Designing a minibinder against prolyl-tRNA synthetase

The target is prolyl-tRNA synthetase from Bacteroidota: MFLKIDHTIMNDKHQKVFSTLESLGISFQVIYHPPTPSVEDALLYWKDLDAVHCKNLFFRNHKGNKHYLVIFECMQQLNIHDLEQRLKQGKLSFSSPERMEKYLGLSPGSVSPFGLINDKEKHVYVFIDDKLKNAARLSFHPNENTASVSISTTDFIRFLNHMGNSYEFLTLYE

The starting binder: MKKLEERLEKLKKLFYNYYSYFLQIFEFFKNSNKKEQEELFKYFLEYFEKFLKEVKKVLEELKKQ

Computed backbone of the complex, before any changes:
């Protein structure tokens, strides 16, 4: 099967991520694939990418004035009330597509910690599953879901520190 | 036929992106009690309505071209 690159969809979002990683001296691997709506379908492509594959959820508080990026291993299933207790941010709501665009510059299905490149005000707080520390490499979309990027876990932390957003590692599930 | 491919790709991306988003809600749904499921279903309906508005916008743009 052939994936045709359309000139009008030349991916500025991918390029911005790659340029940022290069400027930080972060080595990365990239694979290209069609958009895949389920983790099961995505795993067919991800077998070519040696990393722990991450899922990224974007929540807001009830008031709508705080936003959170929650990062964990893609096969894990979370419970909303358990997550609320662990994050200690009160009641959580899924953020709308408009909020994803506003705060991370991302579309649904493309949520990624690399969206922090677009968060100039450092508004988004990042919660990261503590078990990801044990992975040698982590993978994420480069802000658009027709590619996947792996970087070392050490370099992921370097990236977060450079972005300047507040973040913490914690246990997100049992 | 560049324009046709661009139109189809735009529509395809819209469907895949929103479908991925809805699947995330459904994963929480499966791991939730009845009351939690009712709340999650309200979120699904709200965002499904937004998806339909987006589809309508894209269709109107495509009809103009």
């Amino acid at each position: 099967m052939f994936l045709k690159i359309d000139h009008t969809i030349m991916n500025d979002k991918h390029q911005k991520v790659f340029s940022t990683l290069e400027s930080l001296g972060i080595s990365f691997q990239v694979i290209y694939h069609p958009p895949t709506p389920s983790v099961e379908d995505a795993l067919l492509y991800w077998k070519d990418l040696d990393a722990v594959h991450c899922k990224n959820l974007f929540f807001r508080n009830h008031k709508g004035n705080k936003h959170y990026l929650v990062i964990f291993e893609c096969m894990q299933q979370l419970n909303i009330h358990d997550l609320e207790q662990r994050l200690k941010q009160g009641k959580l709501s899924f953020s709308s597509p408009e909020r994803m665009e506003k705060y991370l510059g991302l579309s649904p299905g493309s949520v990624s910690p690399f969206g922090l490149i677009n968060d100039k005000e450092k508004h988004v707080y990042v919660f990261i599953d503590d078990k990801l520390k044990n992975a040698a490499r982590l993978s994420f979309h480069p802000n658009e879901n027709t590619a996947s990027v792996s970087i070392s876990t050490t370099d992921f932390i370097r990236f977060l520190n450079h972005m300047g957003n507040s973040y913490e590692f914690l246990t997100l599930y049992e | 036929m560049k324009k046709l491919e661009e139109r189809l790709e735009k529509l395809k991306k819209l469907f895949y992106n929103y479908y991925s988003y809805f699947l995330q809600i459904f994963e929480f749904f499966k791991n939730s009690n009845k009351k939690e499921q009712e709340e999650l279903f309200k979120y699904f309906l709200e965002y499904f309505e937004k998806f339909l508005k987006e589809v309508k916008k894209v269709l109107e743009e495509l009809k103009k071209q």

All structures and binding effects described here are computed estimates that only experiments could confirm.

Q: What does F28V, in the binder's first helix, do?

A: Predicted binding is about unchanged, so the starting design remains the running best. Phenylalanine spans target L57, F59, L78, N79, I80 and F94. Valine keeps only I80 and F94, which suggests that partial coverage of this largely hydrophobic patch can suffice.

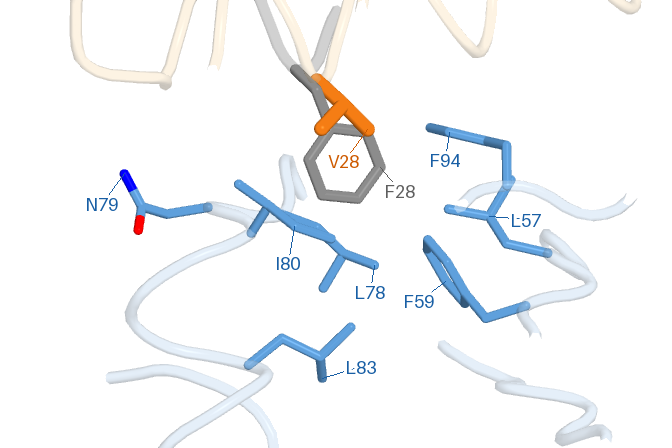
F28V near target L57, F59, I80 and F94, with the old side chain gray, the new one orange and target residues blue. Only one of the repeated predictions is pictured each time, with dashes for its possible hydrogen bonds; some don't hold up in repeat predictions, and the text doesn't count them.

Q: What about removing a first-helix charge with E27Q?

A: The variant underperforms in silico and is dropped. Binder E27 forms a salt bridge with target K55, which neutral glutamine cannot reproduce. That is a plausible cause, though the variant's placement is uncertain.

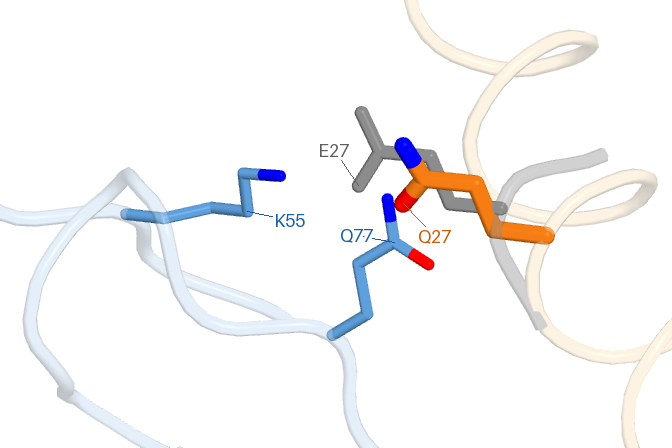
E27Q beside target K55 and Q77.

Q: Does K2M, near the binder's amino terminus, matter?

A: Predicted binding stays level, and lysine remains. It only grazes target D6, and methionine finds no lasting partner.

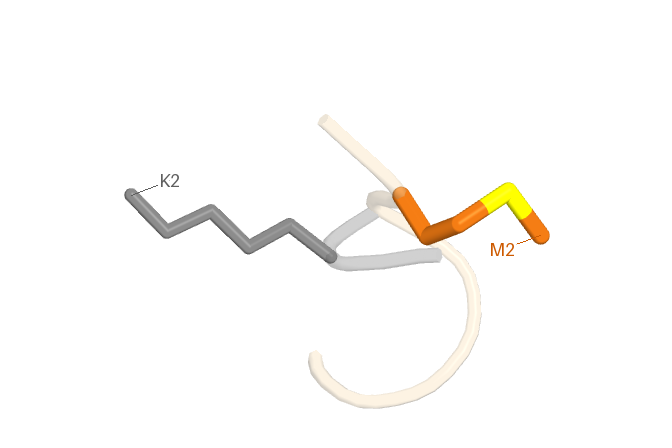
K2M, with the old binder laid onto the new pose and no target residue close enough to draw.

Q: How does K13R/Y16M/I25R/S32D, across the first helix and following loop, fare?

A: It is predicted to bind worse and is set aside. Originally, binder K13 pairs with target E144, while binder Y16, I25 and S32 touch target P35, F94 and, faintly, N79. A charge beside F94 may be costly, but no reliable pose emerges and no substitution is isolated.

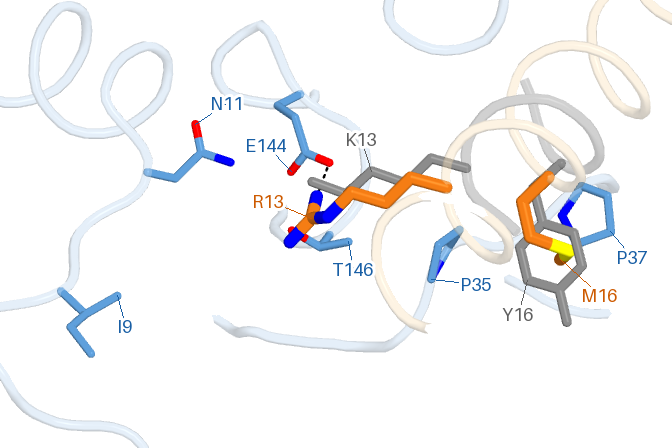
K13R/Y16M near target P35, P37 and E144.

Q: What if a first-helix leucine turns polar, as in L23Q?

A: Expected affinity is much the same, so leucine stays. It rests on target P37 and S38, whereas glutamine just brushes P37. The binder's bonds to target E144 and N145 also disappear, perhaps offset by new contacts with L83 and Q77.

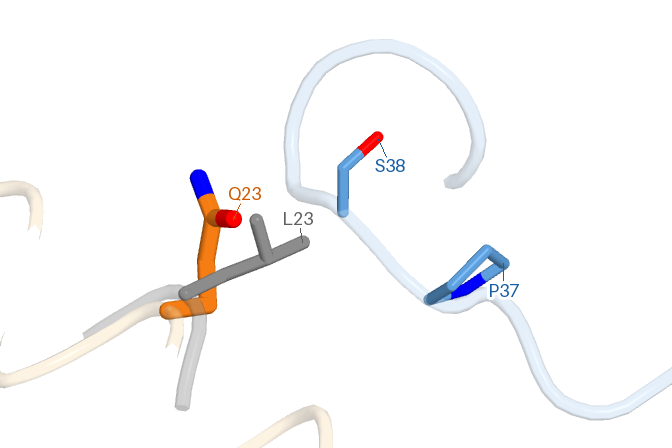
L23Q beside target P37 and S38.

Q: What follows from Y21L, in the same helix?

A: Predicted binding is improved, making this the running best. Tyrosine hydrogen-bonds to the backbone of target S95 and lies against M100 and P108; leucine only skims F94, S95, P97 and P108. These lighter contacts do not explain the gain, although a smaller side chain might let the helix settle differently.

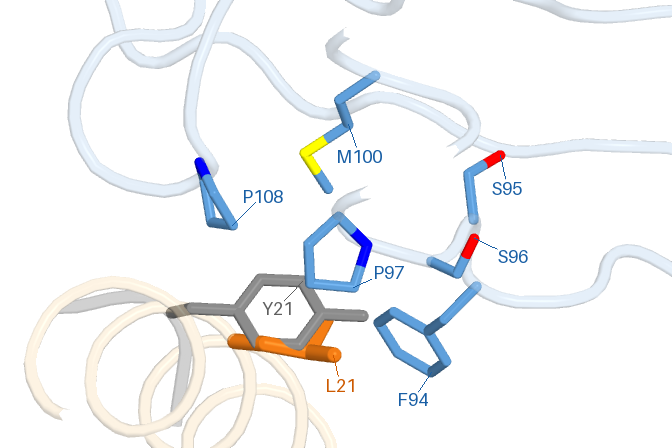
Y21L among target F94, S95, P97, M100 and P108.

Q: And removing a side chain altogether, with F28G?

A: This is expected to reduce affinity sharply, and phenylalanine stays. The variant cannot be placed with confidence. Since valine was tolerated earlier, the patch around target I80 and F94 probably needs some hydrophobic cover; glycine may also destabilize the helix.

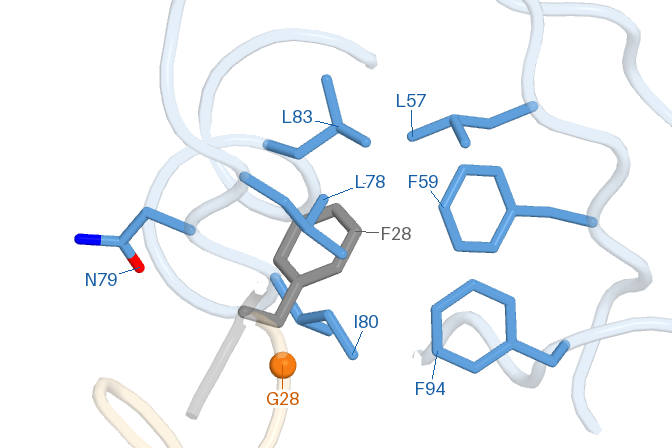
F28G facing target L57, F59, I80 and F94.

Q: What does a charge reversal in the second helix, E36R, bring?

A: Predicted binding is greatly reduced, and the substitution is discarded. Glutamate hydrogen-bonds to target N79 and sits against I80 and H81. Arginine yields no dependable pose, perhaps because it is longer, positive and unable to accept that hydrogen bond.

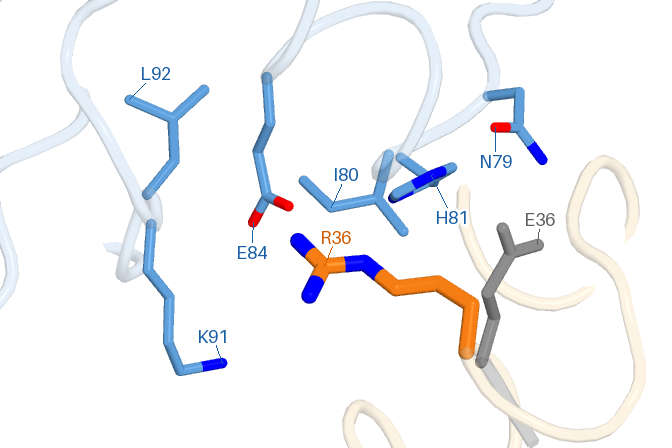
E36R laid onto the earlier design's pose, near target N79, I80 and H81.

Q: How about S20N/E27K/F28L/S32G, in the first helix and adjoining loop?

A: This step underperforms badly in silico and is not kept. It alters the binder's contacts with target P108 and the F94 patch, and puts a positive charge near target K55. Repulsion is possible, but the pose is uncertain and the effects cannot be separated.

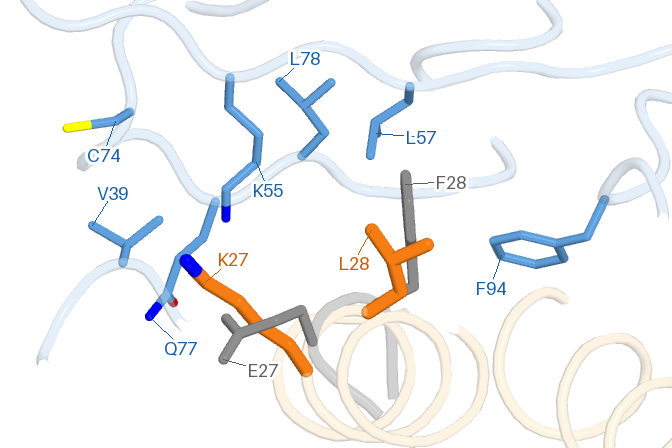
F28L/E27K laid onto the earlier design's pose, near target K55, L57 and F94.

Q: What happens with E54L, in the second helix?

A: It outperforms the running best in silico and replaces it. Binder E54 sits near target E98, negative beside negative. Leucine hardly reaches E98, so relief of repulsion is likelier than added packing. Binder Y18 also gains a hydrogen bond to target E98, and binder Y16 one to target N145.

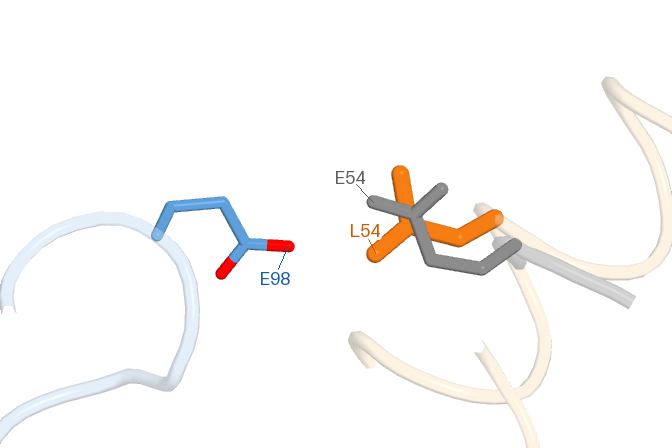
E54L beside target E98.

Q: Does shortening a side chain while keeping its charge, E36D, make a difference?

A: Predicted binding is reduced, so glutamate is retained. Aspartate still meets target I80 but loses the hydrogen bonds to N79 and H81. Reach therefore seems to matter here, and negative charge alone is not enough.

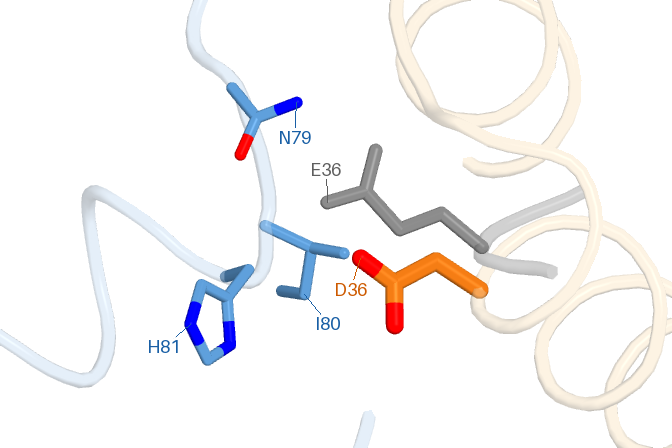
E36D near target N79, I80 and H81.

Q: What comes of S20M, in the first helix?

A: It is expected to enhance affinity and joins the running best. Serine contacts target P108, while methionine spans both P37 and P108. Its long, flexible, nonpolar side chain plausibly suits these proline rings.

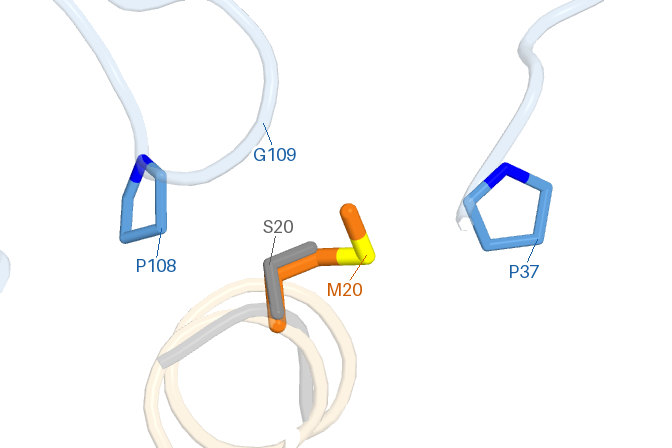
S20M with target P37, P108 and G109.

Q: How does exchanging rings nearby, with Y18H, turn out?

A: The variant is predicted to bind far worse, and tyrosine stays. Histidine keeps target P97 but loses the packing and hydrogen bond with E98, probably for lack of reach. Binder Y43 and Y47 also lose hydrogen bonds to the target backbone at L92 and F94.

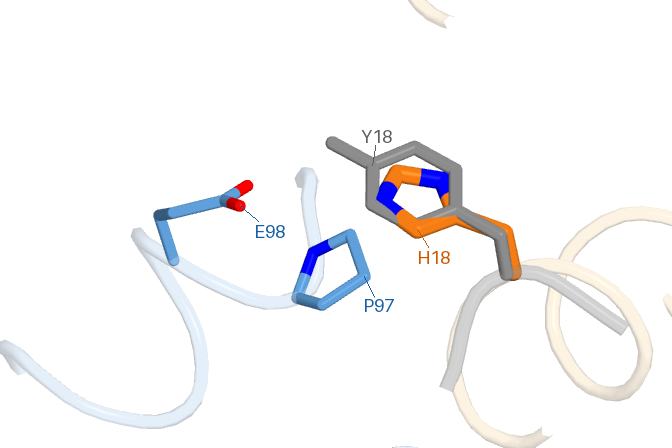
Y18H beside target P97 and E98.

Q: And trimming a second-helix side chain with L40V?

A: Predicted binding is essentially unchanged, leaving leucine in place. Valine holds target I80 but gives up F94, which binder Q24 now contacts, possibly in compensation.

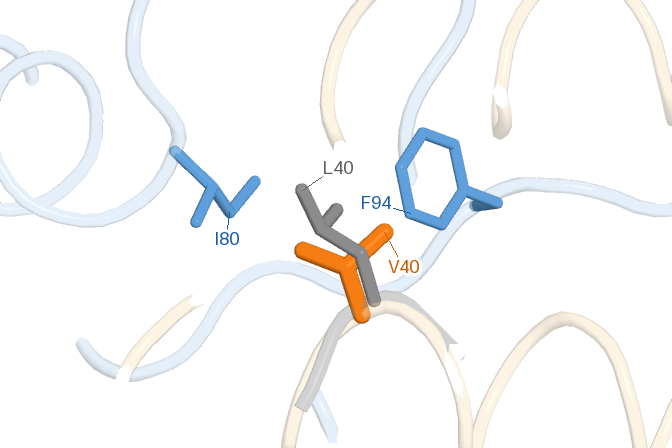
L40V near target I80 and F94.

Q: What does K2T/N17D/Y43Q/Y47L, spanning the amino terminus and both helices, do?

A: The combination is predicted to bind better and becomes the running best. Binder Q43 keeps tyrosine's hydrogen bond to the backbone of target L92 and adds one to that of F94. Binder L47 gives up tyrosine's backbone bonds but still rests on target S96. Binder D17 meets target P97 and P108 as asparagine did, and binder T2 has no stable partner. Glutamine's amide suits an exposed strand backbone, but no single substitution can take the credit.

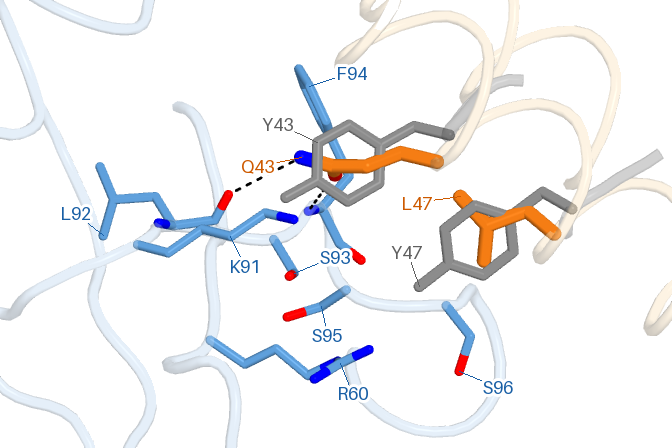
Y43Q/Y47L along target L92, S93, F94 and S96.

Q: What is the effect of N31G, in the loop between the helices?

A: It performs comparably in silico, and asparagine is kept. Its hydrogen bonds to target Q77 and N79 vanish, leaving glycine lightly touching N79. A new bond from the backbone of binder E27 to target Q77 may compensate.

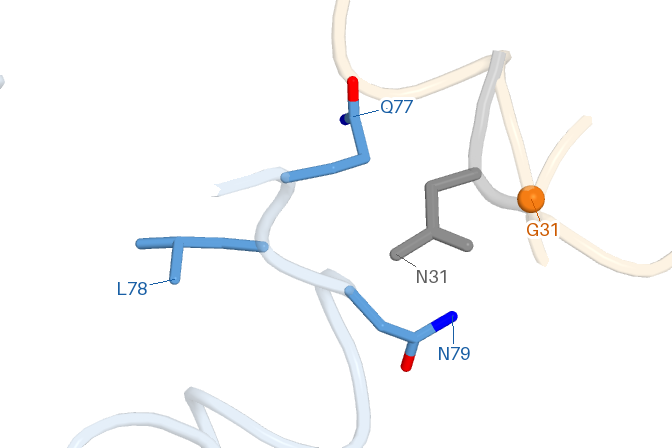
N31G beside target Q77, L78 and N79.

Q: How does D17M/Y18R/L21M/E36L, involving both helices, compare?

A: Predicted binding is severely reduced, so the running best stands. The step replaces binder residues around target P97 and removes the side chains that hydrogen-bond to target E98, N79 and H81. This echoes the earlier losses at binder positions 18 and 36, but without a trustworthy pose or separate tests the cause remains open.

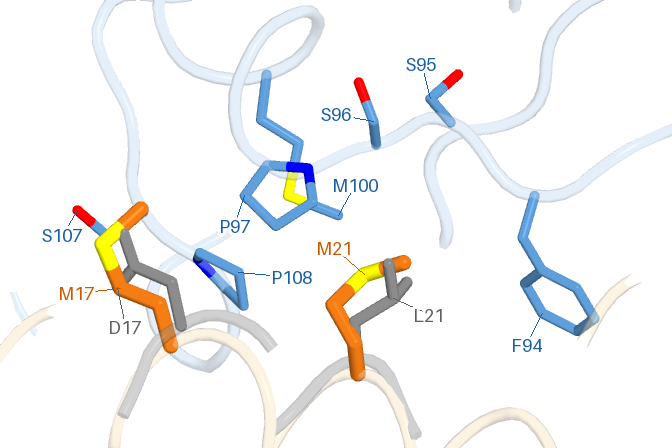
L21M/D17M near target F94, P97 and P108.

The overall best design carries K2T/N17D/S20M/Y21L/Y43Q/Y47L/E54L. It has a confidently modelled interface and is predicted to bind far better than the start.

Its sequence: MTKLEERLEKLKKLFYDYYMLFLQIFEFFKNSNKKEQEELFKQFLELFEKFLKLVKKVLEELKKQ

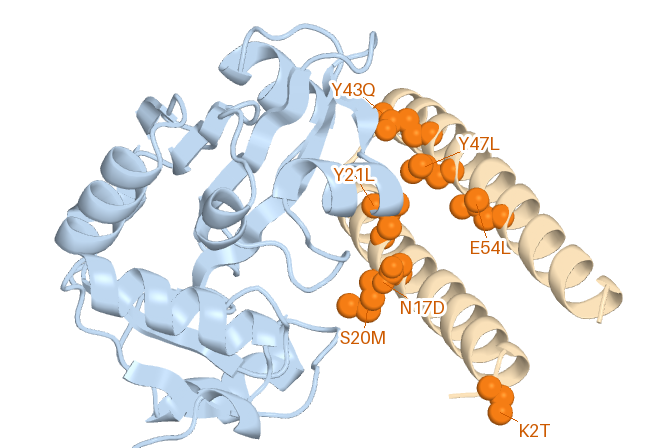
The whole final complex, with the target pale blue, the binder pale orange and side chains that differ from the start as orange spheres.

What, then, does this target want? The predictions favor hydrophobic cover for target I80 and F94, supplied by binder I25, F28 and L40, with valine tolerated at 28 or 40. They favor methionine at binder position 20, between target P37 and P108, and leucine over tyrosine at binder position 21.

Around this core, the predictions favor polar groups with enough reach: binder E36 for target N79 and H81, and binder Y18 for target E98. Binder Q43 fits the target's strand backbone, though it is supported only together with T2, D17 and L47. The choices to avoid in the binder are glycine at 28, aspartate or arginine at 36, histidine at 18, glutamine at 27, and a negative charge at 54 facing target E98.